Improving a small helical binder against an HTH asnC-type domain-containing protein

The target is an HTH asnC-type domain-containing protein, with this sequence: MKINADLDSIDWKILKELQNDGRITNVELASKVGMSAPPCLRRVKRLEQEGIIKSYQAILNGAIIGQDLVAFCFVGLHRQSEADLRGFAAMAYKWPLVRKAWMVSGESDFLLHCVASDLKSFQSFVIEQLTAASNVGSVRTALTIRVIKDDPLFIL

The starting design is a 72-residue minibinder: DKELQDFSSEVYKTIKALYETDDEEYKKRQAKELLKELEKRFKKYKKKMKNKKKLDFFENLYENMKEALENL

The predicted pose of the binder on its target:
């Protein structure tokens, strides 16, 4: 799919407002970007159809739903062939506590973003699943203490 | 094993609470006391634990908590 490089200033304003408030009404969005509602809606639909807006999701409060342990795992593999990397990625994809995972450069091969209900469940995951997995050579964990910054992901 | 796990869970909760606390003298005093107890329990655990994976996990956890307490 071709990346649309023809976004104009109004398109960028729409993206900025939607990244900050995905539940903004079309009437309010149109007002904020200096446009009437019908053409604003057509622009939003185009941005969705072209894949520039990928999806809309609610951001939940982990503490309230009992999932307030956030941790990162830096994983080093013994072997790093293409098949080895795919194999670990497939395992990471299936682990429920792993919410995001990246292949990374540097000393580690993967970075896992984990969410758990408590330290006990996270420990069980690390010991019984992660470090027990084939080809996993090292694991270093980092527990989060405070959220310092939590802006929308992209600078718009 | 379970005892250290339960203690570590309480330490982690306490650390998070202390970072939200405004009383600097209280925070520093609590952090010093908690660090002493954490170190004592981890040293005892390290002497007894044979499972390298469990030891590595708790050692990493101890270093994380120690750093957090020292930064208060």

All structures and binding effects described here are predicted by computer, not measured in a laboratory.

The first round swaps the binder's tyrosine 12 to tryptophan, lysine 53 to tryptophan and leucine 61 to valine. Provided all three are present, the predicted hold on the target stays about level, so the starting design remains the reference against which swaps are judged. Tyr12, in the binder's first helix, lies against target Leu69 and Leu143 and hydrogen-bonds to the Thr144 backbone. Tryptophan loses that bond but covers Leu143 and Ile145. In the third helix, Trp53 trades target Thr131 for Val136 through Ser138, and Val61 falls short of Leu143. Gains and losses may cancel.

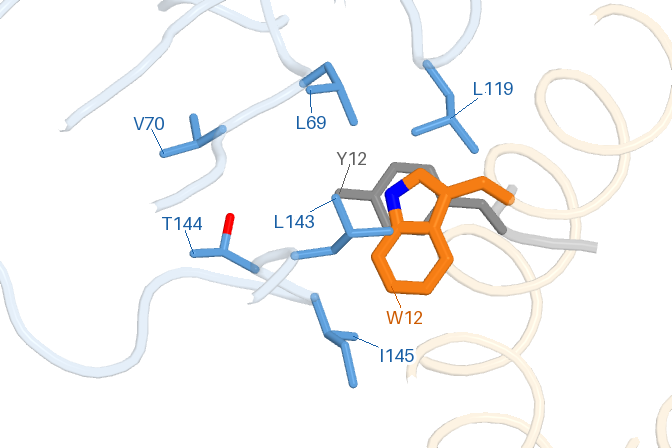
Tyrosine 12 to tryptophan near target Leu69, Leu143 and Ile145, with the old side chain gray, the new one orange and target residues blue. Each close-up shows one of several predicted models, with close polar atoms joined by dashes; only those that persist from model to model count as bonds in the text.

Swapping glutamate 20 to isoleucine, lysine 53 to glycine and phenylalanine 58 to tryptophan is predicted to impair binding. Isoleucine still touches target Arg146 but cannot form Glu20's salt bridge, and Gly53 lets go of target Thr131. Trp58 rests more fully on target Gln123, apparently too little compensation.

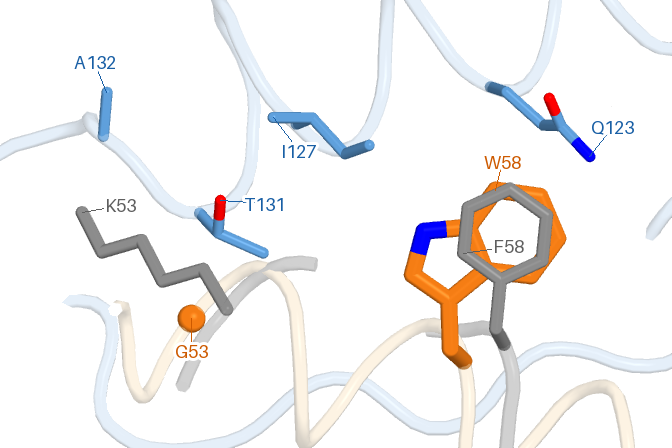
Phenylalanine 58 to tryptophan and lysine 53 to glycine, near target Gln123 and Thr131.

Next come tyrosine 12 to leucine, asparagine 60 to glutamine and asparagine 64 to valine. This variant is predicted to bind less strongly than the reference. Leu12 only grazes the target's hydrophobic strand. Both asparagines, in the third helix, hydrogen-bond to the backbone of target Thr141. Gln60 keeps that link but loses the bond to the threonine side chain, while valine's side chain cannot hydrogen-bond at all.

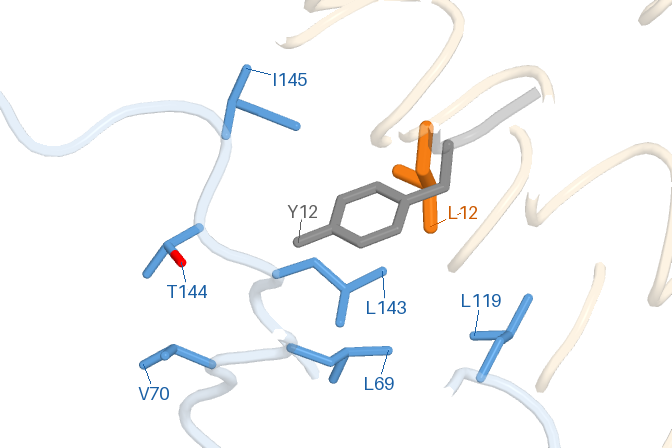
Tyrosine 12 to leucine, near target Leu69, Leu143 and Thr144.

The computed effect of serine 8 to glycine, glutamate 20 to arginine and asparagine 60 to threonine is negative. Position 8 hardly reaches the target either way. Arg20 replaces the partner of target Arg146 with a like charge and makes no lasting contact, and the shorter Thr60 loses the hydrogen bonds to target Thr141.

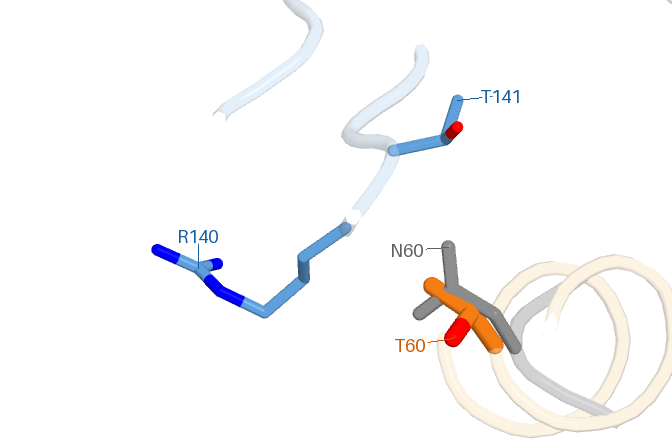
Asparagine 60 to threonine, beside target Arg140 and Thr141.

With asparagine 64 to phenylalanine alone, the predicted grip is about unchanged. The ring gives up the backbone bond to target Thr141 and settles on Leu143 and Ile145. Hydrophobic contact can seemingly stand in for a hydrogen bond here.

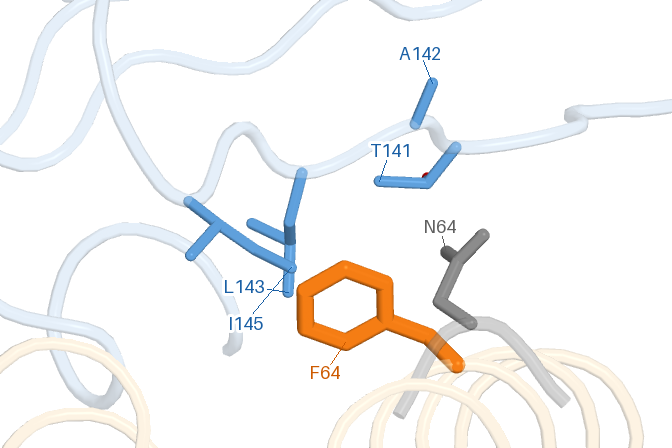
Asparagine 64 to phenylalanine, near target Thr141, Leu143 and Ile145.

Serine 9 to lysine, asparagine 60 to tyrosine and asparagine 64 to serine are expected to impair binding severely. No reliable complex emerges, so there are no new contacts to read. The swaps remove both asparagines that bond to target Thr141 and put a positive charge near target Lys120; either might contribute.

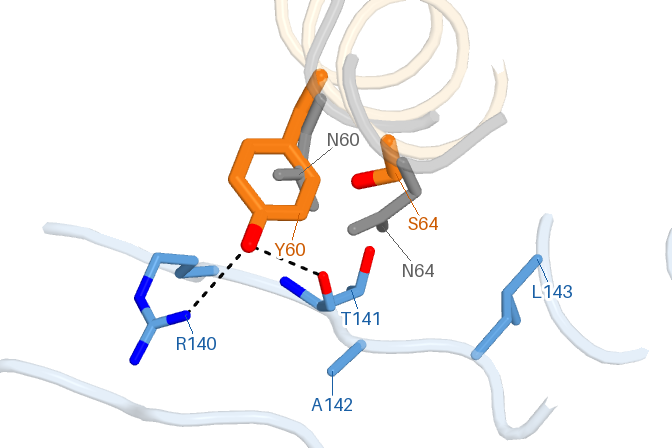
Asparagine 60 to tyrosine and asparagine 64 to serine, with target Arg140 through Leu143.

The variant with tyrosine 12 to leucine, lysine 54 to valine and asparagine 60 to tyrosine is predicted to bind less strongly than the reference. Val54 preserves the contact with target Ile127. Leu12 reaches target Leu119 and Leu143 but loses Leu69 and the Thr144 bond, and Tyr60 leans on target Arg140 without bonding to Thr141. The missing hydrogen bonds are a plausible cost.

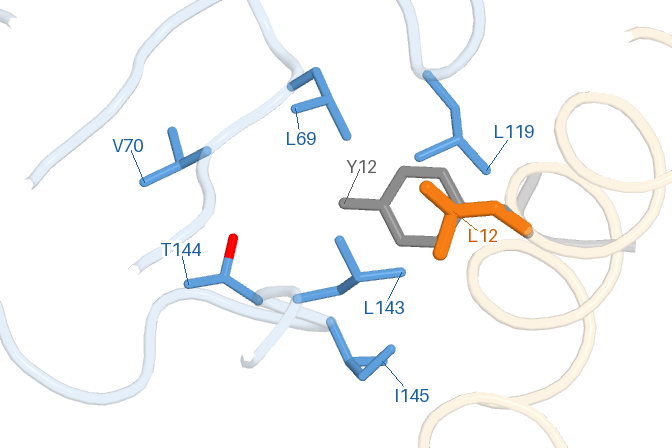
Tyrosine 12 to leucine, near target Leu69, Leu119 and Leu143.

For tyrosine 19 to phenylalanine, leucine 61 to alanine and alanine 68 to glutamine, the expected effect on binding is negative. Phe19, in the first helix, keeps target Ile145 but loses Arg146. Alanine is too short to cover target Leu143 as Leu61 does, and the binder's Gln68 adds little at the edge of the site.

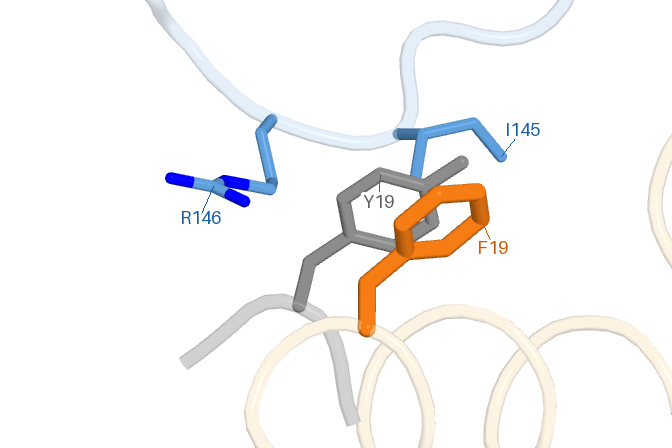
Tyrosine 19 to phenylalanine, beside target Ile145 and Arg146.

If isoleucine 15 goes to arginine, tyrosine 19 to tryptophan and glutamate 20 to lysine, the modelled hold loosens. Arg15 and Trp19 give up the packing that their predecessors make on target Ile145, though Trp19 still touches Arg146. Lys20 forfeits the salt bridge. This target loop appears to prefer hydrophobic cover beside a negative charge.

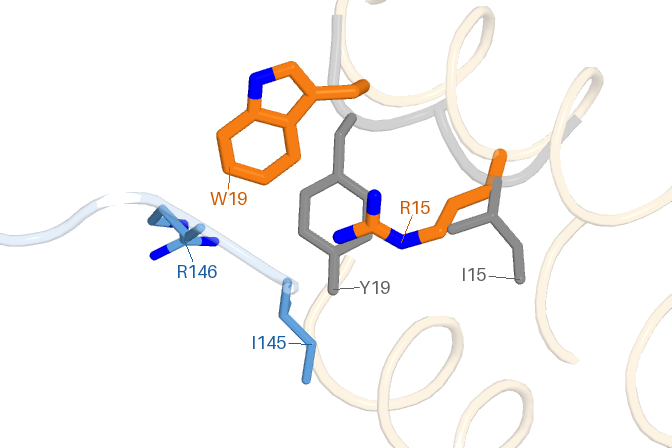
Tyrosine 19 to tryptophan and isoleucine 15 to arginine near target Ile145 and Arg146, with the old binder laid onto the new pose.

Leucine 4 to isoleucine, asparagine 60 to aspartate and asparagine 64 to glutamine are predicted to improve binding, and this variant becomes the reference. Position 4 stays clear of the target. Asp60, the same length as asparagine, keeps the bonds to the backbone and side chain of target Thr141, with no salt bridge seen to nearby Arg140. The longer Gln64 bonds to Thr141 in both ways and also to the Leu143 backbone. Satisfying more of this strand's polar groups is a likely explanation, though no swap is tested alone.

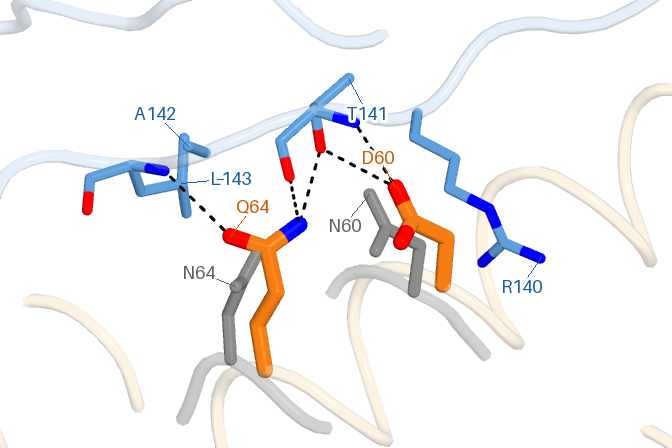
Asparagine 60 to aspartate and asparagine 64 to glutamine, along target Arg140 through Leu143.

The phenylalanine 57 to tyrosine variant is predicted to bind about as strongly as the new reference. This third-helix ring still lies on Gln123, Val126 and Ile127 of a target helix. Its hydroxyl adds a hydrogen bond to Gln123, but the binder's Leu61 slips off target Leu143, perhaps offsetting the gain.

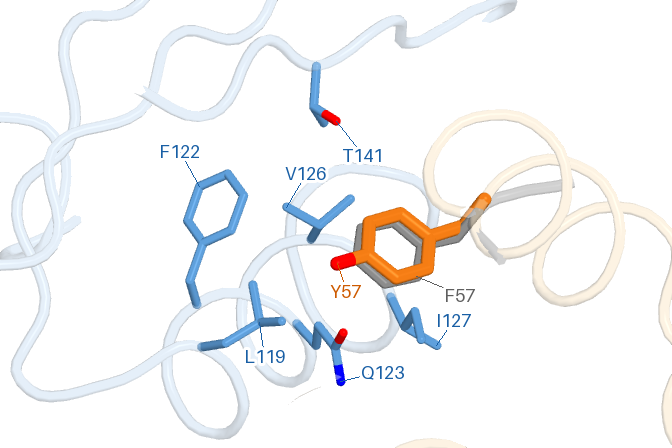
Phenylalanine 57 to tyrosine, against target Gln123, Val126 and Ile127.

The predicted effect of glutamine 5 to isoleucine, phenylalanine 7 to proline and glutamate 39 to lysine is negative. Gln5 only brushes the target, and none of the new residues makes steady contact. Proline may distort the first helix, which would fit the loss of the salt bridge between binder Asp6 and target Lys120.

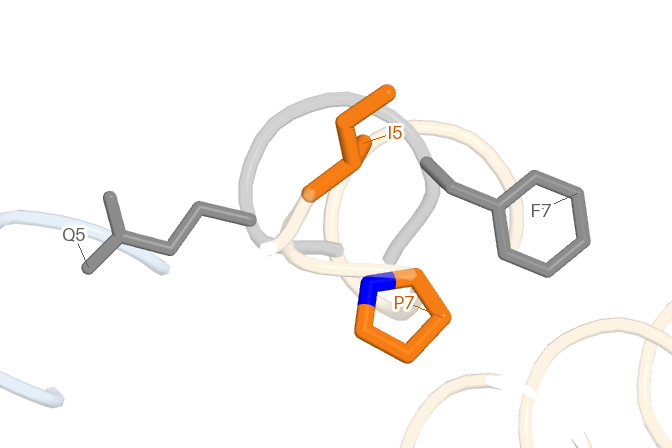
Glutamine 5 to isoleucine and phenylalanine 7 to proline, with the old binder laid onto the new pose and no target residue near enough to draw.

Given phenylalanine 58 to tyrosine, leucine 61 to phenylalanine and methionine 65 to glutamine, the hold is expected to slacken. Tyr58 gains a hydrogen bond to target Gln123 but loses Ile127. Phe61 touches target Leu119 as well as Leu143, and position 65 remains marginal. These contacts do not clearly explain the decline.

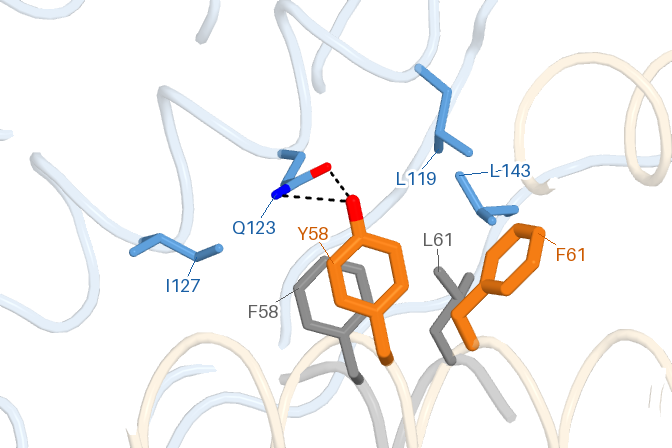
Leucine 61 to phenylalanine and phenylalanine 58 to tyrosine, near target Leu119, Gln123, Ile127 and Leu143.

Tyrosine 12 to serine, lysine 16 to asparagine and lysine 53 to glutamine are predicted to weaken binding sharply. The variant cannot be placed on the target with confidence. In the reference, these positions touch the target's leucine patch, Ile145 and Thr131 respectively. Serine is far too small to replace the ring on that patch, making it a suspect, though not the only one.

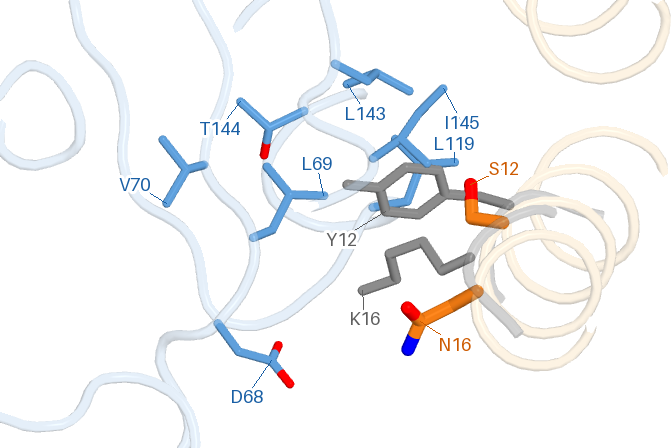
Tyrosine 12 to serine and lysine 16 to asparagine near target Leu69, Leu143 and Ile145, with the variant laid onto the earlier pose.

With tyrosine 12 to phenylalanine, tyrosine 19 to tryptophan and phenylalanine 58 to arginine, modelled binding roughly matches the reference. Phe12 covers target Leu69, Leu119 and Leu143 without the Thr144 bond, suggesting that the ring matters more than the hydroxyl. Trp19 keeps target Ile145 and Arg146, while Arg58 exchanges packing for a hydrogen bond to target Gln123.

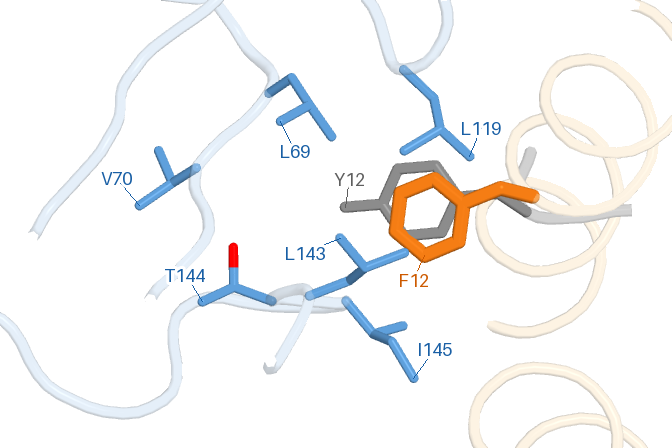
Tyrosine 12 to phenylalanine, near target Leu69, Leu119 and Leu143.

The computed effect of glutamine 5 to isoleucine, lysine 48 to glutamate and leucine 61 to isoleucine is positive, and all three pass into the reference. Ile5 now nestles against target Leu119, Lys120 and Gln123, as it does not when Pro7 accompanies it. Ile61 adds target Leu119 to Leu143, and binder Lys16 gains a salt bridge to target Asp68. Glu48, in the second helix, stays off the interface. Fuller hydrophobic cover may help, but the credit cannot be divided.

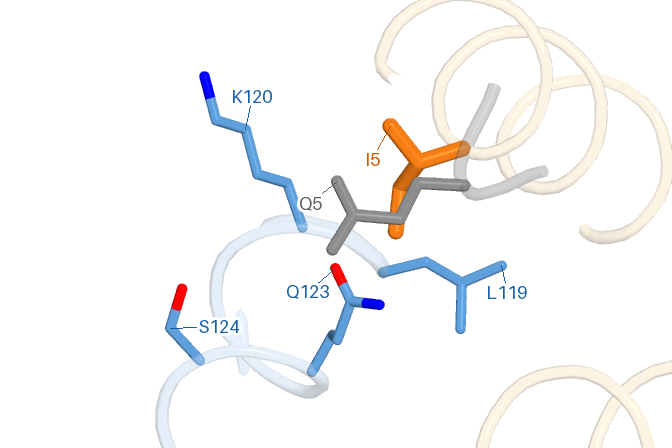
Glutamine 5 to isoleucine, near target Leu119, Lys120 and Gln123.

Provided tyrosine 12 becomes isoleucine, lysine 16 proline and glutamate 20 arginine, the predicted hold weakens. Ile12 still meets the target's leucines but lacks the Thr144 bond. The salt bridges to target Asp68 and Arg146 both disappear, and a mid-helix proline may add strain.

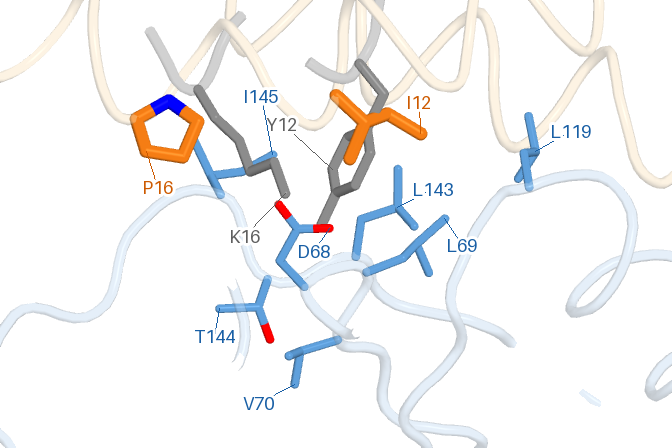
Tyrosine 12 to isoleucine and lysine 16 to proline, near target Asp68, Leu69 and Leu143.

Serine 8 to asparagine is predicted to improve binding, and it is kept. Serine barely reaches target Leu119, whereas the longer amide hydrogen-bonds to Gln123. Nearby, binder Asp6 regains its salt bridge to target Lys120 and Ser9 bonds to that lysine's backbone, although some packing on target Ile145 is lost. This lone swap earns the credit, likely by seating the start of the first helix more firmly.

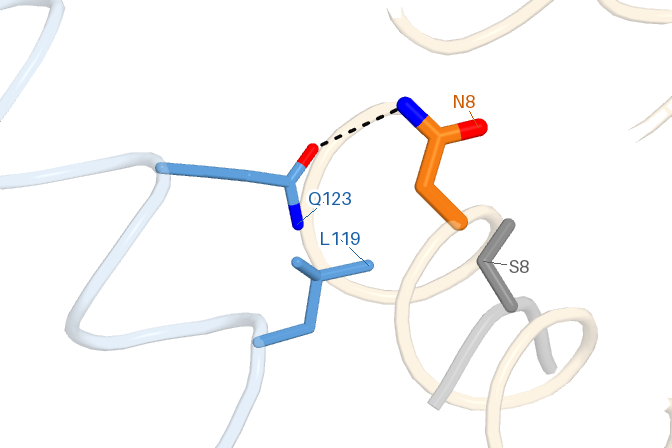
Serine 8 to asparagine, near target Leu119 and Gln123.

This last variant is the best design, with a confidently modelled interface and predicted binding far better than the start. It carries Ile4, Ile5, Asn8, Glu48, Asp60, Ile61 and Gln64: DKEIIDFNSEVYKTIKALYETDDEEYKKRQAKELLKELEKRFKKYKKEMKNKKKLDFFEDIYEQMKEALENL

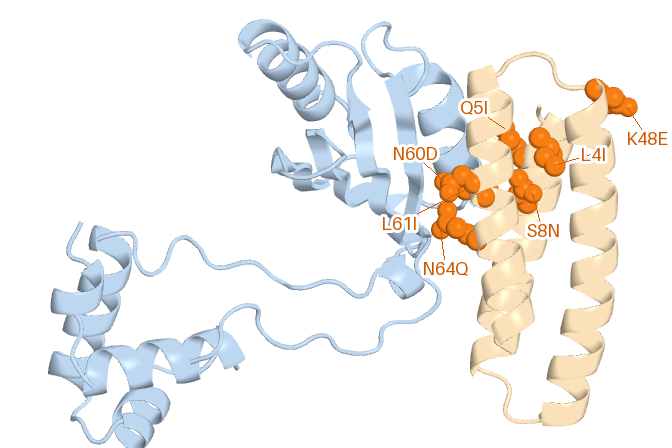
The final complex, with the target pale blue, the binder pale orange and side chains that differ from the start as orange spheres.

The predictions favor a hydrophobic center built from the binder's first and third helices. Position 12 suits an aromatic ring over target Leu69, Leu119 and Leu143, with isoleucine at 61 beside it. Rings at 19 and 57 cover target Ile145 and the helix around Val126, and Ile5 rests on target Lys120 and Gln123.

Around that center, they favor polar groups of matching reach: Asp60 and Gln64 along the target's Thr141 strand, Asn8 at target Gln123, and Lys16 and Lys53 at the Asp68 and Thr131 loops. Binder Asp6 and Glu20 pair with target Lys120 and Arg146. They disfavor a nonaromatic residue at 12, loss of the acid at 20, threonine or bulkier side chains at 60, and proline in the first helix, though each warning rests on swaps made in combination.